User: The target is glutaredoxin from Enterobacteria phage T4: MFKVYGYDSNIHKCVYCDNAKRLLTVKKQPFEFINIMPEKGVFDDEKIAELLTKLGRDTQIGLTMPQVFAPDGSHIGGFDQLREYFK

The starting minibinder is: SMREIVEKEINKIIKIADERGVEMDDYDFLMLAVNYISKKTGYSIDEVFEVAVKIFLKYLERKKKKKN

Predicted starting complex, target first:
Amino acid sequence: MFKVYGYDSNIHKCVYCDNAKRLLTVKKQPFEFINIMPEKGVFDDEKIAELLTKLGRDTQIGLTMPQVFAPDGSHIGGFDQLREYFK
Amino acid sequence: SMREIVEKEINKIIKIADERGVEMDDYDFLMLAVNYISKKTGYSIDEVFEVAVKIFLKYLERKKKKKN
């Protein structure tokens, strides 16, 4: 199952997050959306720590959304990389 | 209703594309259609997508079966 870390646009607008979910929907790929900001301005520290571990990073500074992982656990990247994945 | 309007519009677009043999990536096609319908009707991209994607996916399933 694909995993999409990102913002829920009802809480924090993220067009690229919306488009990643839409792309996966159109490609008929099941995915889990992992909401890193469950309340406006409040990060989910556990989900952020999980993501940073998967990326091999020690800080979220400069980290953009979404971050997409393939079913095999490999890191695809953001929306543009997800587009390339299906080409 | 919004649903009925969007359903009518997406079905019209799909029919034209099917008749003309349009070959295009499914995501790109749907998002072009969704943006067109949103601009034409004033409904948001989210509202249009949620309705249109269901119809489009059913069409893709029918298209896949015809190819067999």

All structures and outcomes here are computed predictions, not measurements.

Does mutating the binder's tyrosine 27 to isoleucine and methionine 31 to aspartate leave predicted binding unchanged?

Expert: No, predicted binding drops sharply. In the template, the best design so far, Tyr27 on helix 2 lies against the target's Arg22, Leu23, Val26, Phe79 and Arg83, while Met31 meets that same Arg22. The candidate has no reliable placement, perhaps because both mutations remove nonpolar surface.

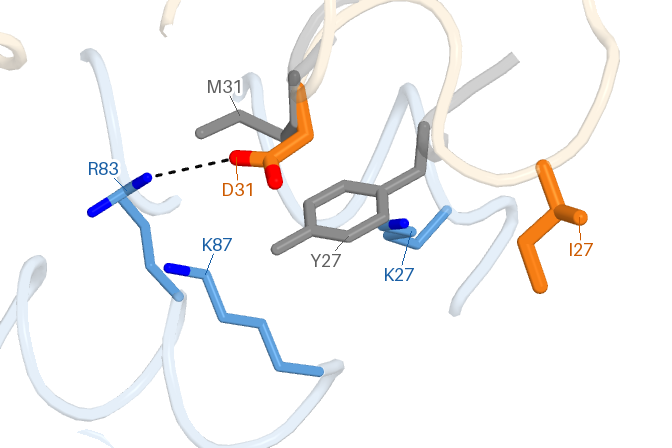
Tyrosine 27 to isoleucine and methionine 31 to aspartate, old binder overlaid on the new pose, with old side chains gray, new ones orange and target Lys27, Arg83 and Lys87 blue. Each close-up shows one of several predicted models, with close polar atoms joined by dashes; the text goes by what most predictions agree on, which may be fewer bonds.

User: How does tyrosine 27 to phenylalanine with leucine 30 to valine compare with the template?

Expert: It is predicted to bind better and becomes the template. Lacking the hydroxyl, Phe27 gives up target Arg83 but keeps the ring's other contacts. Val30 rests on target Val26, which Leu30 only grazes. Either mutation could improve the fit to this largely nonpolar patch.

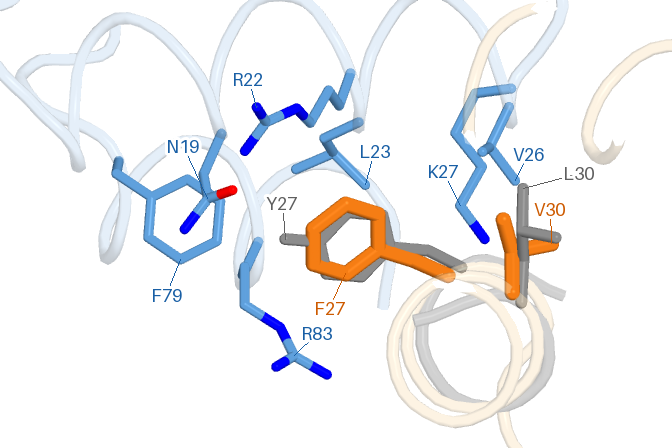
Tyrosine 27 to phenylalanine and leucine 30 to valine, with target Arg22, Leu23, Val26 and Phe79.

User: True or false: aspartate 46 to glutamine, phenylalanine 49 to tyrosine and leucine 57 to isoleucine would cost predicted binding.

Expert: True, the predicted loss is large, and no convincing complex forms. On the template's helix 3, Asp46 pairs with target Arg22, Phe49 covers target Arg22, Thr25 and Val26, and Leu57 touches target Val26 and Lys28. Removing the charge or burying a hydroxyl may contribute.

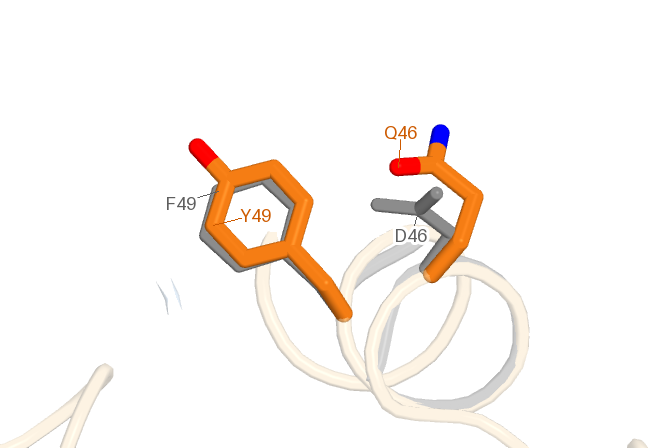
Phenylalanine 49 to tyrosine and aspartate 46 to glutamine, old binder overlaid on the new pose.

User: Claim: lysine 12 to glutamate, leucine 57 to histidine and lysine 67 to asparagine leave modelled affinity about equal. True or false?

Expert: False; modelled affinity rises, and all three enter the template. His57 keeps the contact with target Lys28 and hydrogen-bonds to target Val26's backbone, which leucine's side chain cannot do. Binder Val53 also settles against Val26. Positions 12 and 67 make no steady contact, so His57 is the likeliest contributor, though it is not tested alone.

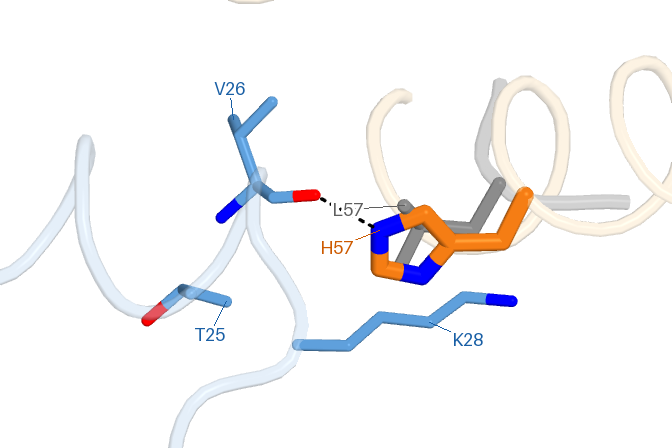
Leucine 57 to histidine, with target Thr25, Val26 and Lys28.

User: Do phenylalanine 27 to isoleucine and histidine 57 to aspartate leave predicted binding unchanged?

Expert: No, predicted binding falls steeply, with no dependable pose. Isoleucine probably cannot match Phe27's spread across target Asn19, Arg22, Leu23, Val26 and Phe79, and aspartate cannot donate a hydrogen bond as histidine can.

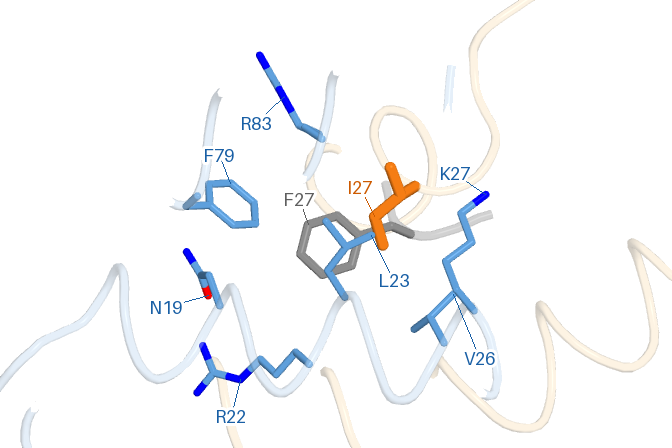
Phenylalanine 27 to isoleucine, with target Asn19, Arg22, Leu23, Val26 and Phe79.

User: How does a candidate with aspartate 28 to tryptophan, phenylalanine 49 to glutamate and histidine 57 to tryptophan compare?

Expert: Its predicted affinity falls far short, and its placement is uncertain. It gives up Asp28's salt bridge to target Arg83, the Phe49 ring and the hydrogen-bonding His57 together, so the blame cannot be divided.

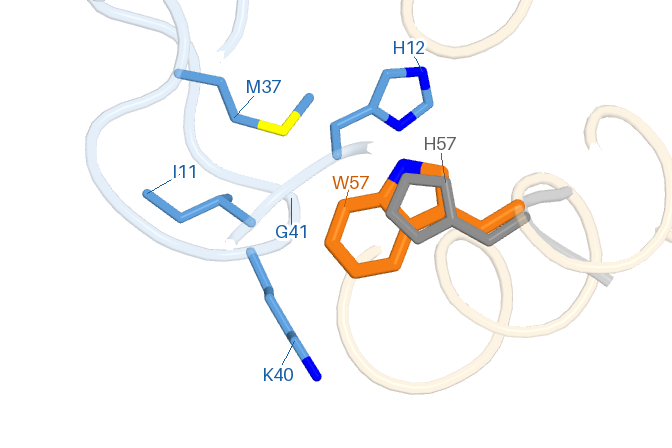
Histidine 57 to tryptophan, old binder overlaid on the new pose, with target Ile11, His12 and Met37.

User: True or false: phenylalanine 27 to methionine, valine 30 to tyrosine and aspartate 46 to glutamate would cost predicted binding.

Expert: True, much predicted binding is lost, and no clear pose emerges. Methionine lacks Phe27's flat face, tyrosine may crowd target Val26 where Val30 fits, and glutamate lengthens the side chain paired with target Arg22. Any of these could matter.

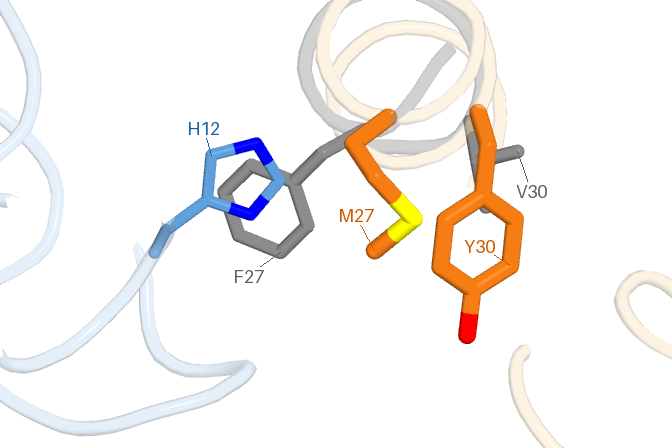
Phenylalanine 27 to methionine and valine 30 to tyrosine, old binder overlaid on the new pose, with target His12.

User: Claim: valine 30 to leucine with histidine 57 to leucine matches the template's modelled affinity. True or false?

Expert: False; it is modelled to bind far worse. Leu30 only brushes target Val26, and Leu57 packs without the backbone hydrogen bond. Binder Asp25 loses its salt bridge to target Lys27, binder Phe49 leaves Val26, and binder Asp46 nears the like-charged target Asp18, suggesting a wider shift.

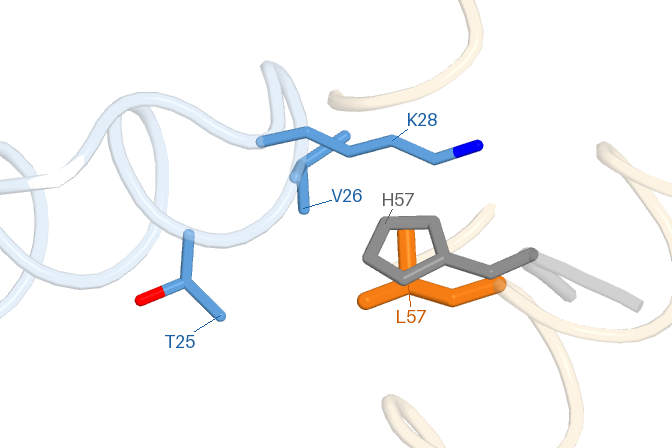
Histidine 57 to leucine, with target Thr25, Val26 and Lys28.

User: Do valine 30 to phenylalanine and phenylalanine 49 to glutamate leave predicted binding unchanged?

Expert: No, predicted binding is much weaker. Phe30 still touches target Val26, and Glu49 gains a salt bridge to target Arg22, but binder positions 49 and 53 both lose target Thr25 and Val26. The charge pair apparently cannot replace that packing.

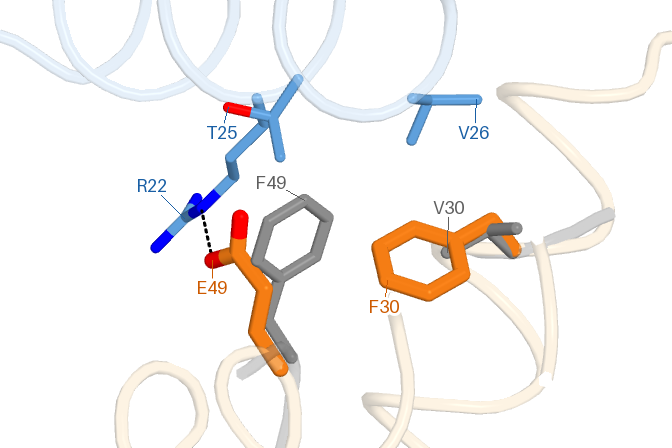
Phenylalanine 49 to glutamate and valine 30 to phenylalanine, with target Arg22, Thr25 and Val26.

User: How does mutating asparagine 11, histidine 57 and lysine 66 all to leucine compare with the template?

Expert: It falls short in predicted affinity. Leu57 touches target Val26 and Lys28 without the hydrogen bond, and binder Glu61 loses its salt bridge to Lys28. Positions 11 and 66 have no lasting target contact.

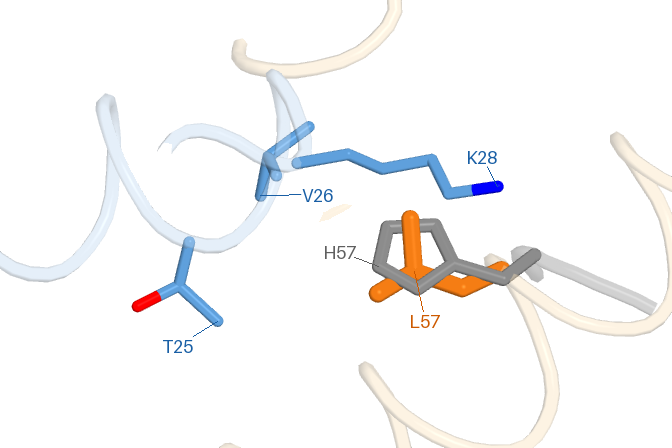
Histidine 57 to leucine, with target Thr25, Val26 and Lys28.

User: True or false: glutamate 50 to glutamine and lysine 65 to alanine would cost predicted binding.

Expert: False; predicted binding is about the same, and the template stays. Neither helix 3 position steadily engages the target, before or after.

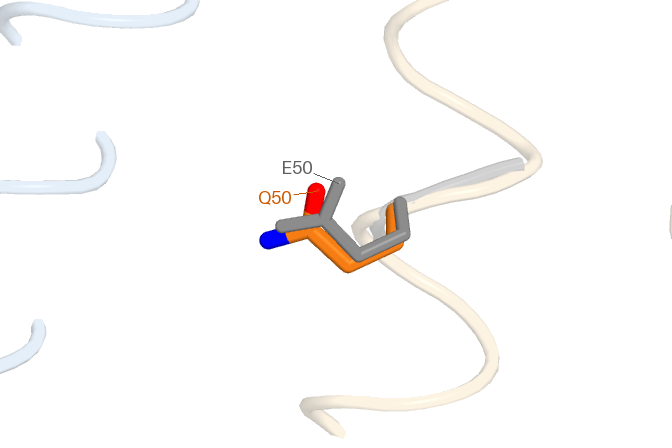
Glutamate 50 to glutamine, with no target residue close enough to draw.

User: Claim: isoleucine 10 to methionine and lysine 39 to glutamine leave modelled affinity about equal. True or false?

Expert: False, narrowly; modelled affinity is slightly higher, and both join the template. These positions, on helices 1 and 2, make no steady target contact, so contacts do not explain the gain.

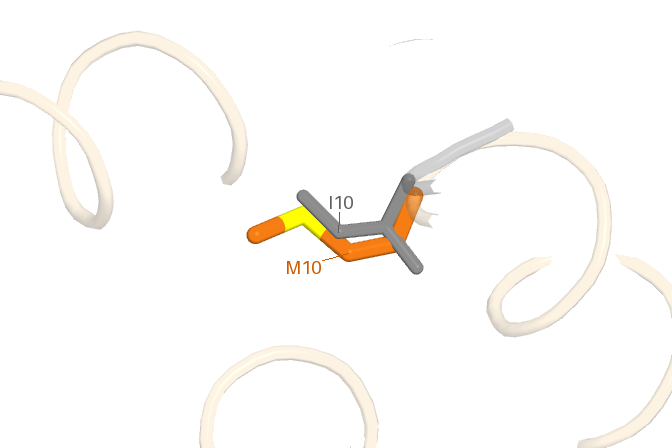
Isoleucine 10 to methionine, with no target residue close enough to draw.

User: Do arginine 3 to lysine and histidine 57 to leucine leave predicted binding unchanged?

Expert: Yes, roughly, so the template stays. Its His57 now hydrogen-bonds to the backbone of target Thr25 and Val26. Leu57 keeps only the contact with target Lys28, binder Glu61 loses its salt bridge, and position 3 remains off the interface. The contacts do not explain why these losses are tolerated.

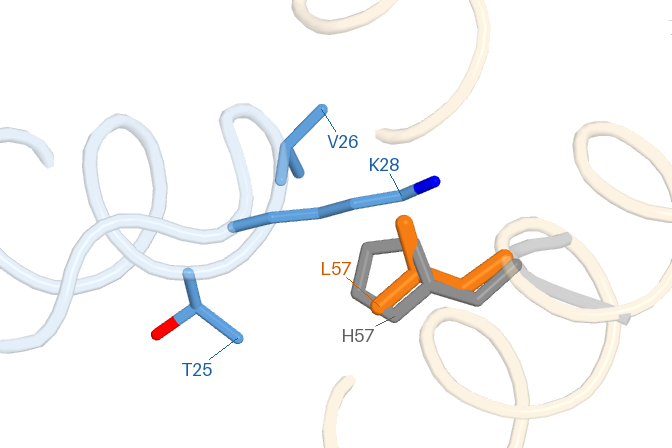
Histidine 57 to leucine, with target Thr25, Val26 and Lys28.

User: How does phenylalanine 27 to leucine with histidine 57 to tyrosine compare?

Expert: Its predicted affinity is far below the template's. Leu27 retains target Arg22, Leu23 and Phe79 but misses Asn19 and Val26. Tyr57 hydrogen-bonds to the target backbone at Thr25 but not Val26. Both thus withdraw from Val26, a plausible cause.

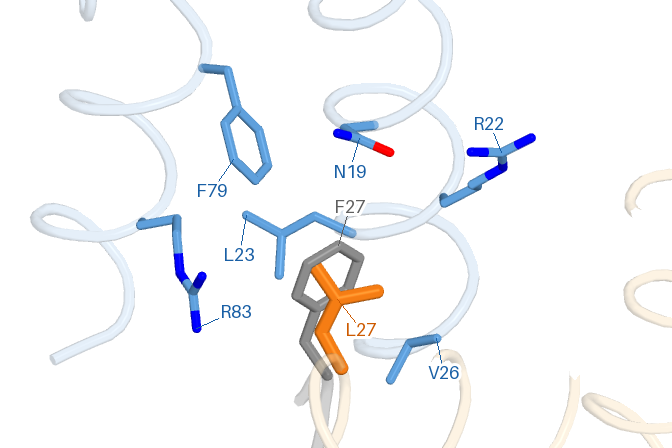
Phenylalanine 27 to leucine, with target Asn19, Arg22, Leu23, Val26 and Phe79.

User: True or false: aspartate 26 to threonine, phenylalanine 49 to glutamate and histidine 57 to leucine would cost predicted binding.

Expert: True, the predicted cost is heavy, with no trustworthy pose. Binder Asp26 only skims target Val26, and Leu57 can be tolerated, so suspicion falls on placing a charge where Phe49 covers target Thr25 and Val26.

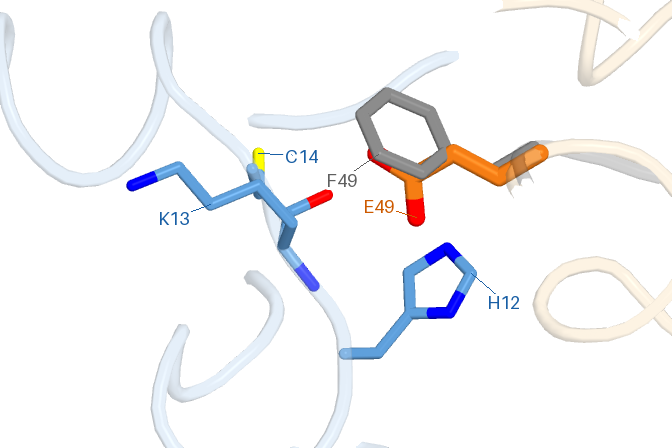
Phenylalanine 49 to glutamate, old binder overlaid on the new pose, with target His12, Lys13 and Cys14.

User: Claim: aspartate 28 to tyrosine, isoleucine 45 to tryptophan and histidine 57 to glutamine leave modelled affinity about equal. True or false?

Expert: False; modelled affinity is far lower. Tyr28 trades the salt bridge with target Arg83 for a hydrogen bond and packing, and Gln57 bonds only to target Thr25's backbone. Trp45 leans on target Arg22, which Ile45 hardly reaches, while binder Met31 loses Arg22 and binder Phe27 loses target Val26. New contacts from binder Asp26 and Phe56 apparently do not compensate.

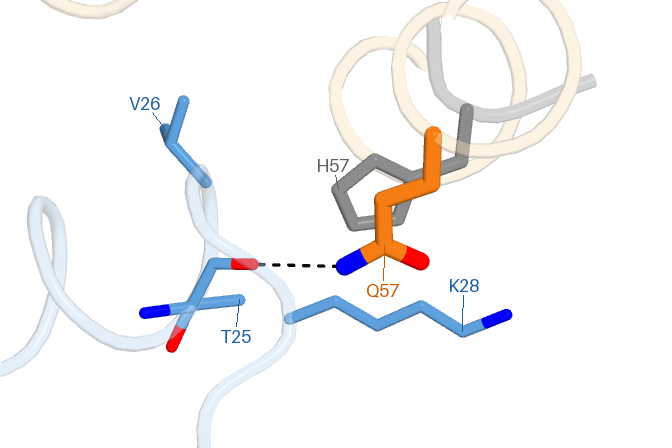
Histidine 57 to glutamine, with target Thr25, Val26 and Lys28.

User: Do isoleucine 14 to leucine and histidine 57 to leucine leave predicted binding unchanged?

Expert: Yes, about unchanged, and neither is kept. Leu57 touches target Lys28 without the backbone bonds, binder Val53 leaves target Val26, and binder Asp46 approaches target Asp18. Position 14 has no steady contact, so nothing at the interface explains the tie.

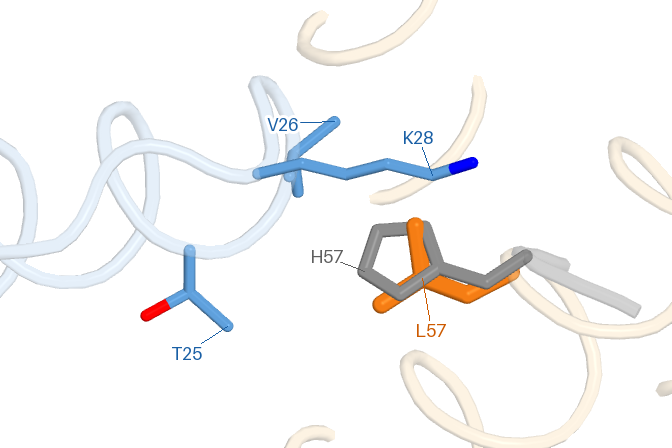
Histidine 57 to leucine, with target Thr25, Val26 and Lys28.

User: Which design is best overall?

Expert: The template carrying Met10, Glu12, Phe27, Val30, Gln39, His57 and Asn67 has a confidently modelled interface and is predicted to bind far better than the start: SMREIVEKEMNEIIKIADERGVEMDDFDFVMLAVNYISQKTGYSIDEVFEVAVKIFHKYLERKKKKNN

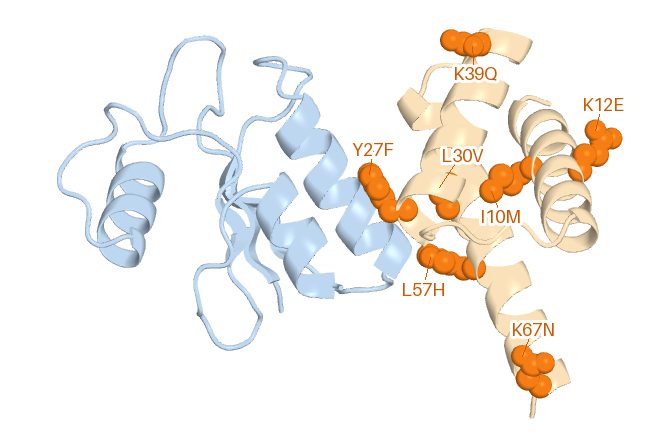
The final complex, target pale blue and binder pale orange, with side chains that differ from the start as orange spheres.

User: What does this target want from a binder?

Expert: The predictions favor close nonpolar packing around the target helix bearing Arg22 and Val26. On the binder, that means phenylalanine rings at 27 and 49, compact valines at 30 and 53, and Met31 against target Arg22. Acidic side chains meet the surrounding positive charges: binder Asp25 and Asp28 with target Arg83, binder Asp46 with target Arg22, and binder Glu61 with target Lys28. Histidine at 57 adds backbone hydrogen bonds, although some candidates with leucine there do about as well.

The predictions disfavor nonaromatic residues at binder position 27, larger residues at 30, bulky neutral rings at 28 and glutamate at 49. Each of these is an inference from mutations made in combination.